The target was MsrA, a peptide methionine sulfoxide reductase, which repairs oxidized methionine in proteins. Its site was formed mainly by helices and loops, mixing aromatic and charged side chains with glycines that left the backbone accessible.

Target sequence: MENLSPQSEATIEKATFAGGCFWCMVKPFHKYEGVLEVVSGYTGGHVPNPTYEQVCSETTGHYEAVQVTFDSAIISYPEILDIFWQSVDPTDAGGQFGDRGSSYKTAIFYHSEKQKEQAQQSKEKTQNSGPFQLPIVTPILPAQEFYPAEDYHQDYYKKNPSHYGRYFVGSGRAGFLERHWKKEAE

Starting sequence of the 64-residue minibinder: QFSPGETEEERNFRIRMLRLMFFQILGELYEIIEKGNFSPQQKKELKEALEDFRREFLEFLASQ

The two are predicted to dock like this:
């Protein structure tokens, strides 16, 4: 009889990113085969079990973030990183687009030494071959406890598509991404 | 000064909510411009004006 070991999940990994408003950071990942789950939440700070209101106060040290669960046999971590770079302004040290403050800054949170190395290589590649003319300031940090956000915030783009779409445009994210990546607005 | 009894945390949350509402209004204006019967040059100028307005509004909020 075969052992029901956790090894049956050997290709399942997590990737954690801060890219500003976490409503906007879910859809880019969800559409790819091999992405199993994307959760909006808080990480990188010092306050356990924070609320959205507490994080909004900029006193918890937390980023708004997403945690992606993916099957590395189907989609690689470098491919996940490419999605991240195409979703943010990684040269913005003070937030993302119209969203200002430490909770809206970009970051990559690695879950292994291999992920750290791959993130460093991806950052260098994006700096050299990507569309950004300013230095990429996104830090590469060790993963910390990830606190899922309140249910209202989960899958916001599906639950409130008009509200999401207006925010995506009105914050300046849509225009920035279009100018830098020359793709259809989304 | 600002409201008596309001904490910095309460002020920060209120300012964030105002910013979110402002972005909703801008998004709606962008939709009206895009769907409107404007020339390409008119659309470009209107969008640039909205980008300027966003920048000025955010600068004002940051000074508060």
């Amino acid at each position: 009889m075969e052992n029901l070991s956790p090894q049956s999940e050997a290709t399942i990994e997590k990737a954690t990113f801060a890219g500003g408003c976490f409503w906007c950071m879910v859809k880019p990942f969800h559409k790819y085969e091999g992405v199993l789950e994307v959760v909006s939440g808080y990480t990188g700070g010092h306050v356990p079990n924070p609320t959205y209101e507490q994080v909004c106060s900029e006193t918890t040290g937390h980023y708004e973030a997403v945690q992606v669960t993916f099957d590395s046999a189907i989609i690689s971590y470098p491919e996940i990183l490419d999605i991240f770079w195409q979703s943010v302004d990684p040269t913005d040290a003070g937030g993302q687009f119209g969203d200002r403050g430490s909770s809206y800054k970009t970051a990559i949170f690695y879950h292994s030494e291999k992920q750290k190395e791959q993130a460093q290589q991806s950052k260098e590649k994006t700096q050299n071959s990507g569309p950004f003319q300013l230095p990429i300031v996104t830090p590469i940090l060790p993963a910390q406890e990830f606190y899922p956000a309140e249910d209202y915030h989960q899958d916001y783009y599906k639950k409130n598509p008009s509200h999401y779409g207006r925010y995506f445009v009105g914050s300046g994210r849509a225009g920035f991404l279009e100018r830098h990546w020359k793709k259809e607005a989304e | 000064q600002f409201s008596p009894g309001e904490t910095e945390e309460e002020r920060n949350f209120r300012i964030r909510m105002l910013r979110l509402m402002f972005f909703q209004i801008l998004g709606e204006l962008y939709e009206i411009i895009e769907k409107g019967n404007f020339s390409p040059q008119q659309k470009k100028e209107l969008k640039e004006a909205l980008e300027d307005f966003r920048r000025e509004f955010l600068e004002f909020l940051a000074s508060q």

The binder met this site chiefly through its first helix, with Arg54 and Leu58 contributing from the second. Nothing was measured experimentally; all structures and binding effects were computational predictions. Each trial modified the best design so far, the incumbent, and swaps were carried forward only when the variant replaced it.

## Trial 1

Phe23→Ser removed a binder ring that rested against target Gly98, Tyr167, Gly170 and Ser171. The swap was predicted to be strongly detrimental. No reliable bound arrangement emerged, suggesting that a small polar side chain could not replace the ring's broad packing surface.

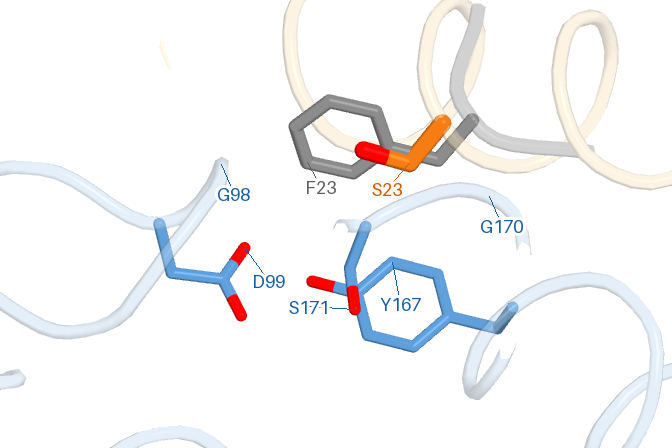
Phe23→Ser, with the old side chain gray, the new one orange, and target residues including Gly98 and Tyr167 blue. Dashes in these pictures mark polar contacts in a single prediction; the text follows the consensus of the predictions, so the two can differ.

## Trial 2

Leu20→Met changed a residue that touched target Tyr167. The computed consequence for complex formation was a gain, and the variant became the incumbent. Methionine kept that contact and also reached target Trp23, probably because its longer, flexible chain could fit against both aromatic rings.

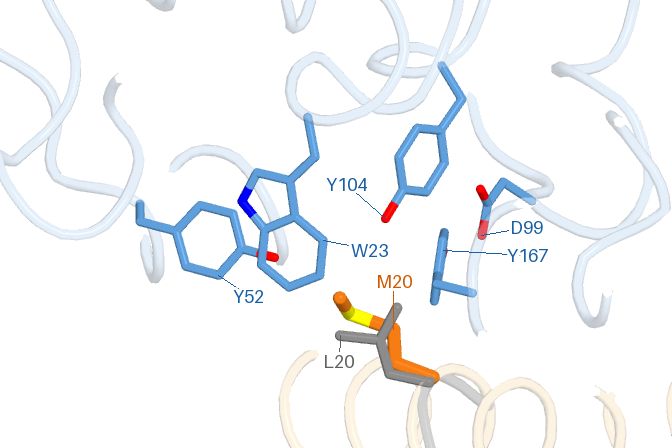
Leu20→Met with target Trp23, Tyr52 and Tyr167.

## Trial 3

Arg16→Trp was paired with Arg19→His. Arg16 had formed salt bridges with target Glu58 and Glu64, hydrogen-bonded to Ser103 and Tyr104, and lain against Cys56 and Tyr104; Arg19 had bonded to the target's Arg100 backbone. In the prediction, the mutant looked like a large step backward. Trp16 touched target Tyr52, Cys56 and Tyr104, keeping the Tyr104 hydrogen bond, while His19 bonded to target Asp99. Tryptophan's bulk may have suited this polar spot poorly, but neither swap was isolated.

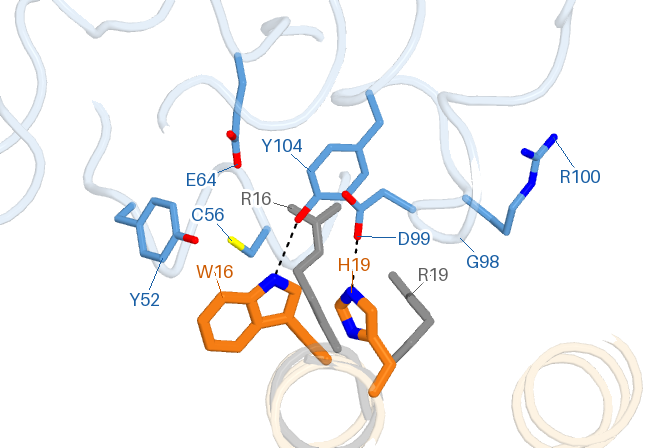
Arg16→Trp and Arg19→His with target Tyr52, Cys56, Asp99 and Tyr104.

## Trial 4

Arg19→Glu and Leu58→Tyr altered residues that contacted the target's Arg100 backbone and Gly98, respectively. Against the incumbent, the pair was predicted to lose heavily on binding. The binder could not be placed with confidence. Repulsion between glutamate and target Asp99, or crowding by tyrosine, may have contributed.

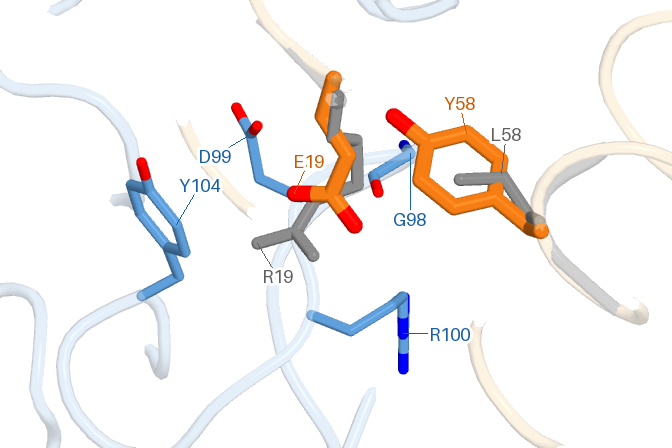
Arg19→Glu and Leu58→Tyr laid onto the earlier design's pose, with target Gly98, Asp99 and Arg100.

## Trial 5

Arg16→Val shortened the side chain that bridged to target Glu58 and Glu64. Relative to the incumbent, it made a roughly equivalent predicted binder and was not kept. Val16 touched only target Cys56, while binder Arg19 traded its backbone bond for a salt bridge with target Asp99. Either that compensated, or Arg16's polar network contributed little overall.

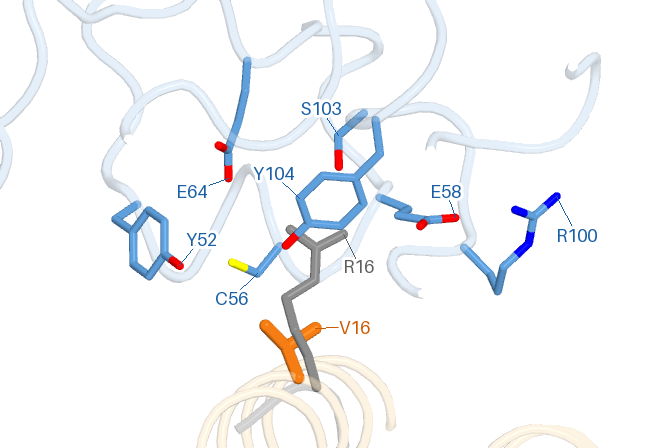
Arg16→Val with target Cys56, Glu58 and Glu64.

## Trial 6

Phe23→Tyr added a hydroxyl to the ring beside target Gly98 and Tyr167, while Arg54→Thr replaced a residue that touched target Ser171 and bonded to the Gly170 backbone. The computed verdict was strongly detrimental. No dependable pose was found, so contacts could not explain the loss.

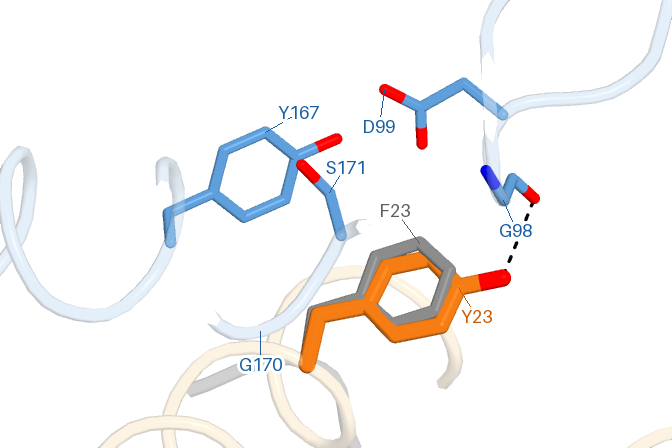
Phe23→Tyr with target Gly98, Tyr167, Gly170 and Ser171.

## Trial 7

Leu26→Ala trimmed a residue that grazed target Gly170, and Glu28→Gln neutralized one lying against target Arg166. The predicted consequence was a loss in binding. Both contacts persisted, although binder Arg54 no longer leaned on target Ser171. These small differences left the cause unclear.

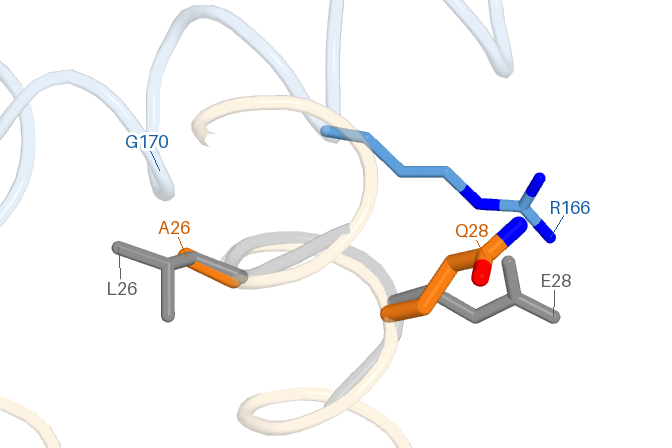
Leu26→Ala and Glu28→Gln with target Arg166 and Gly170.

## Trial 8

Glu9→Asp shortened a residue touching target Ser57 and Thr59, and Phe23→Ala removed the ring spanning target Gly98 and Tyr167. As modelled, the mutant looked like a major setback. Asp9 lost target Thr59, Ala23 lost target Gly98, and binder Arg19 lost its backbone bond. Given the earlier serine result, the missing ring was the likelier cause.

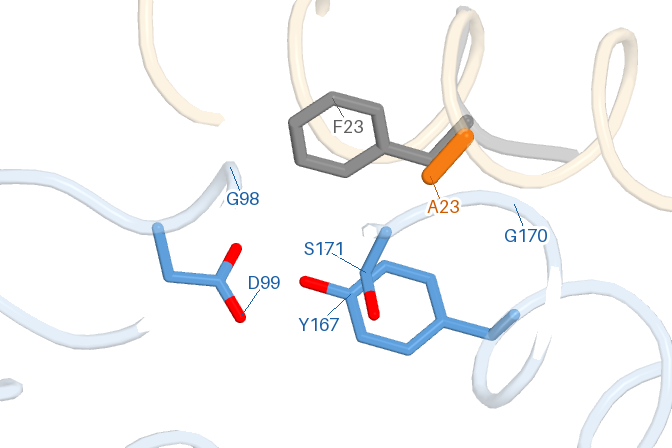
Phe23→Ala with target Gly98, Tyr167, Gly170 and Ser171.

## Trial 9

Glu9→Pro came with Gln24→Val. Glu9 had touched target Ser57 and Thr59, and Gln24 had packed against and hydrogen-bonded to target His163. Against the incumbent, the pair won on predicted binding, and both swaps were carried forward. Pro9 kept the Thr59 contact and bonded through its backbone to target Ser57, while Val24 nestled against target His163, Arg166 and Tyr167. Proline may have steadied the start of the helix, and valine may have offered better nonpolar packing, but their contributions were not separated.

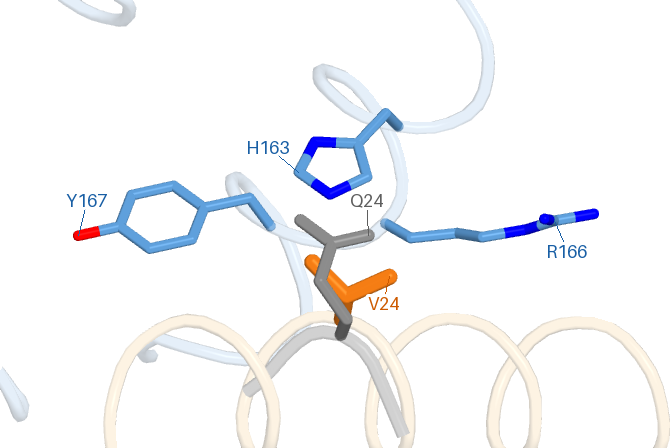
Gln24→Val with target His163, Arg166 and Tyr167.

## Trial 10

Arg16→Lys preserved the positive charge facing target Glu58 and Glu64. The result was an equivalent binder by prediction, so the incumbent stayed. Lys16 kept the Glu64 salt bridge and hydrogen-bonded to target Tyr52 and Tyr104. Like valine, it suggested that arginine's particular network was dispensable.

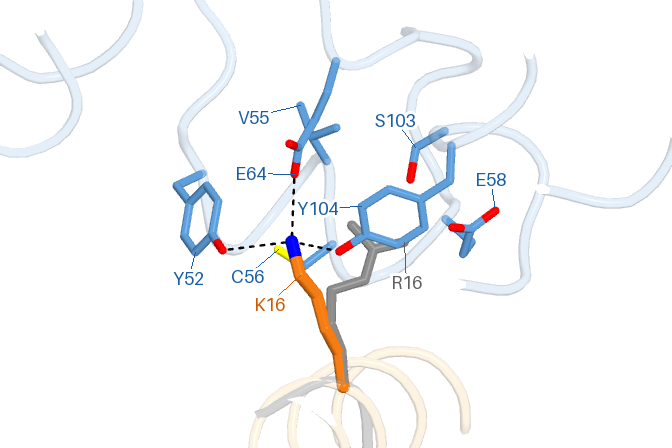
Arg16→Lys with target Tyr52, Glu58, Glu64 and Tyr104.

## Trial 11

Phe13→Tyr modified a ring lying on target Glu53 and Cys56. The swap was computed to be inconsequential and was not kept. Tyrosine made the same contacts, its hydroxyl apparently finding no useful partner.

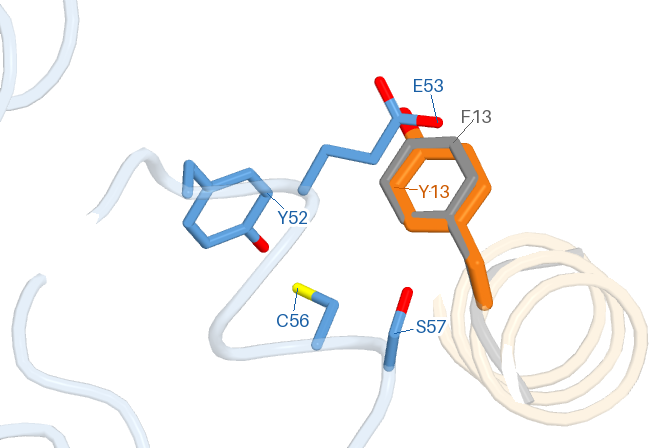
Phe13→Tyr with target Glu53 and Cys56.

## Trial 12

Met17→Tyr and Gly27→Lys enlarged two residues: Met17 had touched target Tyr52, and Gly27 had skimmed target Arg166, Val169 and Gly170. The modelled consequence for complex formation was a large loss. The binder adopted a different pose, with Tyr17 against target Arg166 and Tyr167 and Lys27 lacking any consistent partner. The original pose may have had no room for one or both larger side chains.

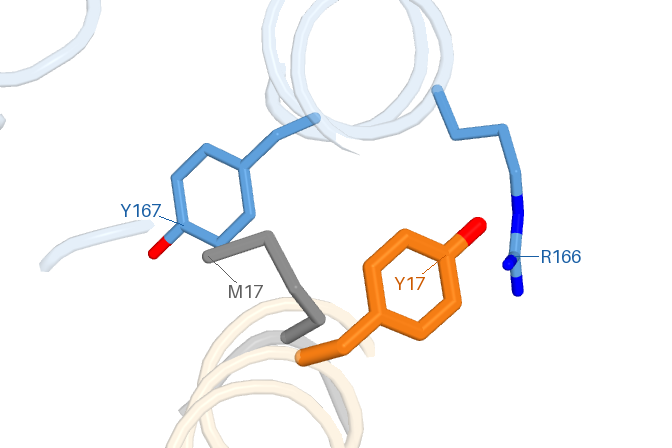
Met17→Tyr, with the old binder laid onto the new pose beside target Arg166 and Tyr167.

## Trial 13

Arg16→Met removed the charge facing target Glu58 and Glu64, and Leu58→Gln made a residue touching target Gly98 polar. The mutant looked like a step backward in predicted binding. Met16 lay against target Tyr52, Cys56 and Tyr104, and Gln58 bonded to the target's Gly98 backbone. Since valine had been tolerated at position 16, lost salt bridges alone seemed an insufficient explanation.

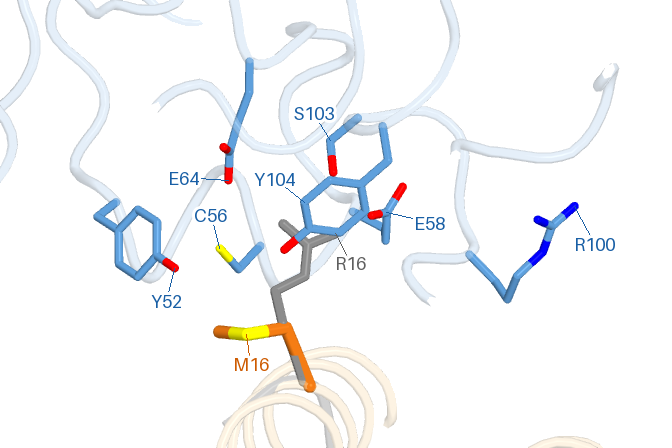
Arg16→Met with target Tyr52, Cys56, Glu64 and Tyr104.

## Trial 14

Phe13→Trp added bulk against target Glu53 and Cys56, and Leu58→Tyr did so against target Gly98. The pair was expected to lose to the incumbent on binding by a wide margin. Both positions kept their partners, but binder Arg19 lost its backbone bond and binder Glu31 its packing against target Arg166. The larger rings may have unsettled the fit.

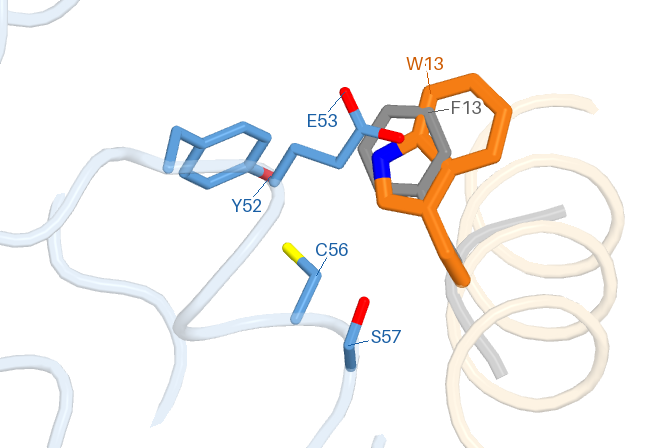
Phe13→Trp with target Glu53 and Cys56.

## Trial 15

Arg19→Thr replaced the residue bonded to the target's Arg100 backbone. Relative to the incumbent, predicted binding was equivalent, and the swap was dropped. Thr19 made no lasting target contact, and binder Arg16 lost its bridge to target Glu64, suggesting that neither polar link was essential.

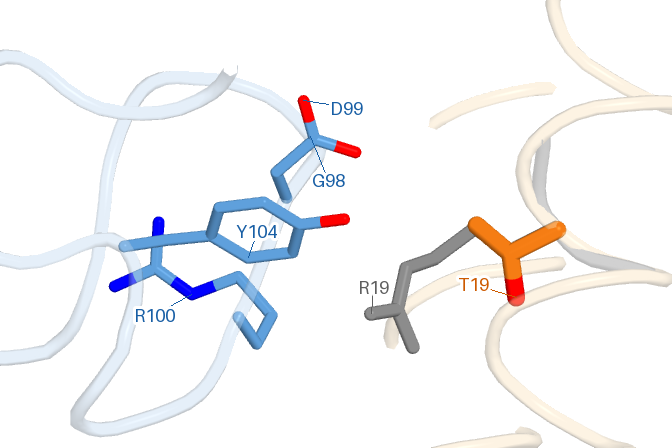
Arg19→Thr with target Asp99 and Arg100.

## Trial 16

Phe13→Ser removed the ring on target Glu53 and Cys56, while Phe23→Tyr extended the one beside target Gly98 and Tyr167. The combination was predicted to be severely detrimental. Tyr23 kept its packing and added a bond to the target's Gly98 backbone, but Ser13 lost target Glu53, and binder Pro9 and Arg19 lost their hydrogen bonds. Reduced packing at position 13, or a shift to accommodate Tyr23's hydroxyl, could have been responsible.

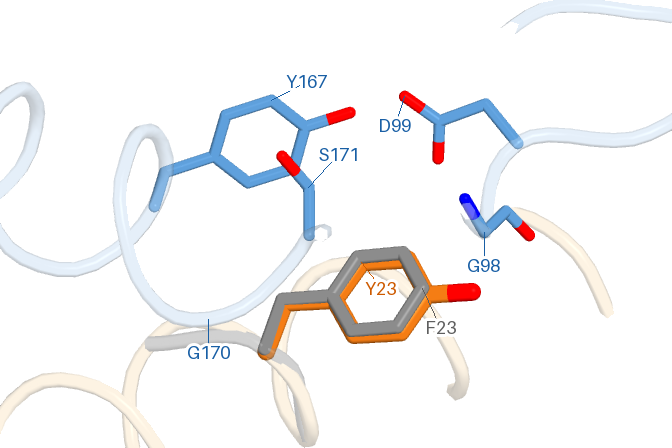
Phe23→Tyr with target Gly98, Asp99 and Tyr167.

## Trial 17

Leu26→Met lengthened the residue grazing target Gly170, and Glu28→Asp shortened the one against target Arg166. The computed effect on complex formation was a loss. Met26 settled against Gly170 and Asp28 formed a salt bridge with Arg166, but binder Glu31 lost its own bridge there, and binder Val24 left target Tyr167. The new contacts apparently came at the expense of existing ones.

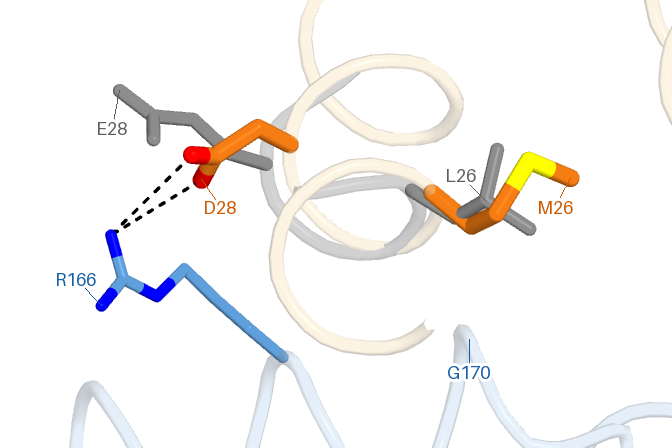
Leu26→Met and Glu28→Asp with target Arg166 and Gly170.

## Trial 18

Glu28→Leu changed the residue against target Arg166, and Arg54→Tyr replaced the one bonded to the target's Gly170 backbone. The mutant looked like an improvement in predicted binding and became the incumbent. Leu28 stayed against Arg166, while Tyr54 lay on target Gly98 and Ser171 and hydrogen-bonded to both backbones. Binder Leu26 gained packing against target Gly170, and binder Leu58 left Gly98. Leucine plausibly suited arginine's hydrocarbon stem, and tyrosine the exposed backbone, though neither was tested alone.

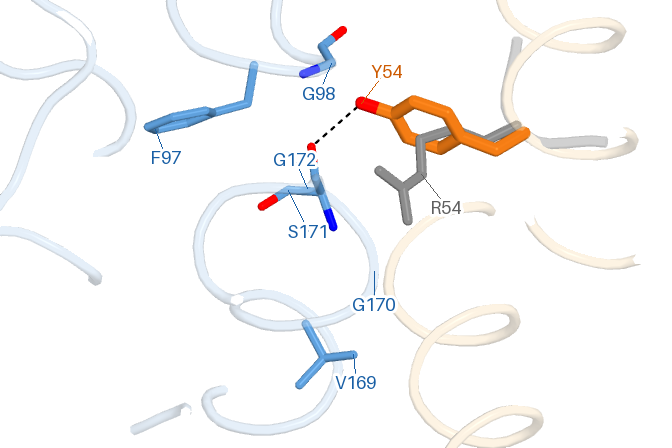
Arg54→Tyr with target Gly98, Gly170 and Ser171.

## The final design

The best design combined Glu9→Pro, Leu20→Met, Gln24→Val, Glu28→Leu and Arg54→Tyr. It was predicted to bind far better than the starting design, with a confidently modelled interface.

Final sequence: QFSPGETEPERNFRIRMLRMMFFVILGLLYEIIEKGNFSPQQKKELKEALEDFYREFLEFLASQ

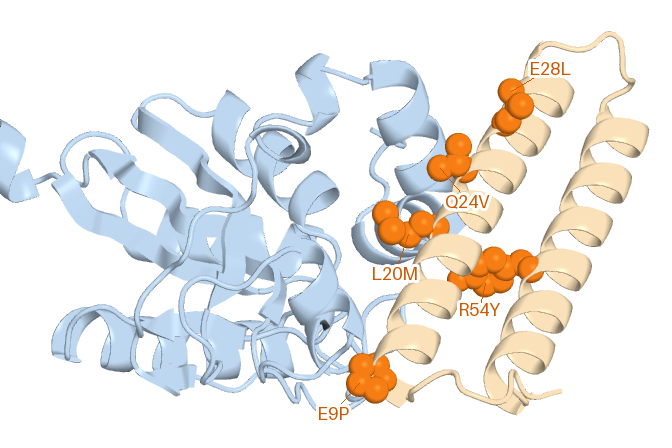
The final complex, with the target pale blue, the binder pale orange, and side chains differing from the start shown as orange spheres.

## What the target wanted

The predictions favored a nonpolar core around target Tyr167: phenylalanine at binder position 23, methionine at 20 reaching target Trp23, and valine at 24, which arrived together with proline at 9. They also favored leucine at 28 paired with tyrosine at 54, whose side chain offered both packing and hydrogen bonds to target backbone. Binder position 13 accepted phenylalanine or tyrosine, 16 accepted arginine, lysine or valine, and 19 accepted arginine or threonine.

The clearest swap to avoid was a small polar residue at binder position 23, and every variant lacking Phe23 fared far worse in the predictions. Evidence from paired swaps alone also argued against tryptophan at 13 or 16, glutamate at 19, enlarging 17 and 27, tyrosine at 58, and displacing binder Glu31 from target Arg166. Overall, the predictions favored well-fitted packing, and an added hydrogen bond or salt bridge did not guarantee a gain.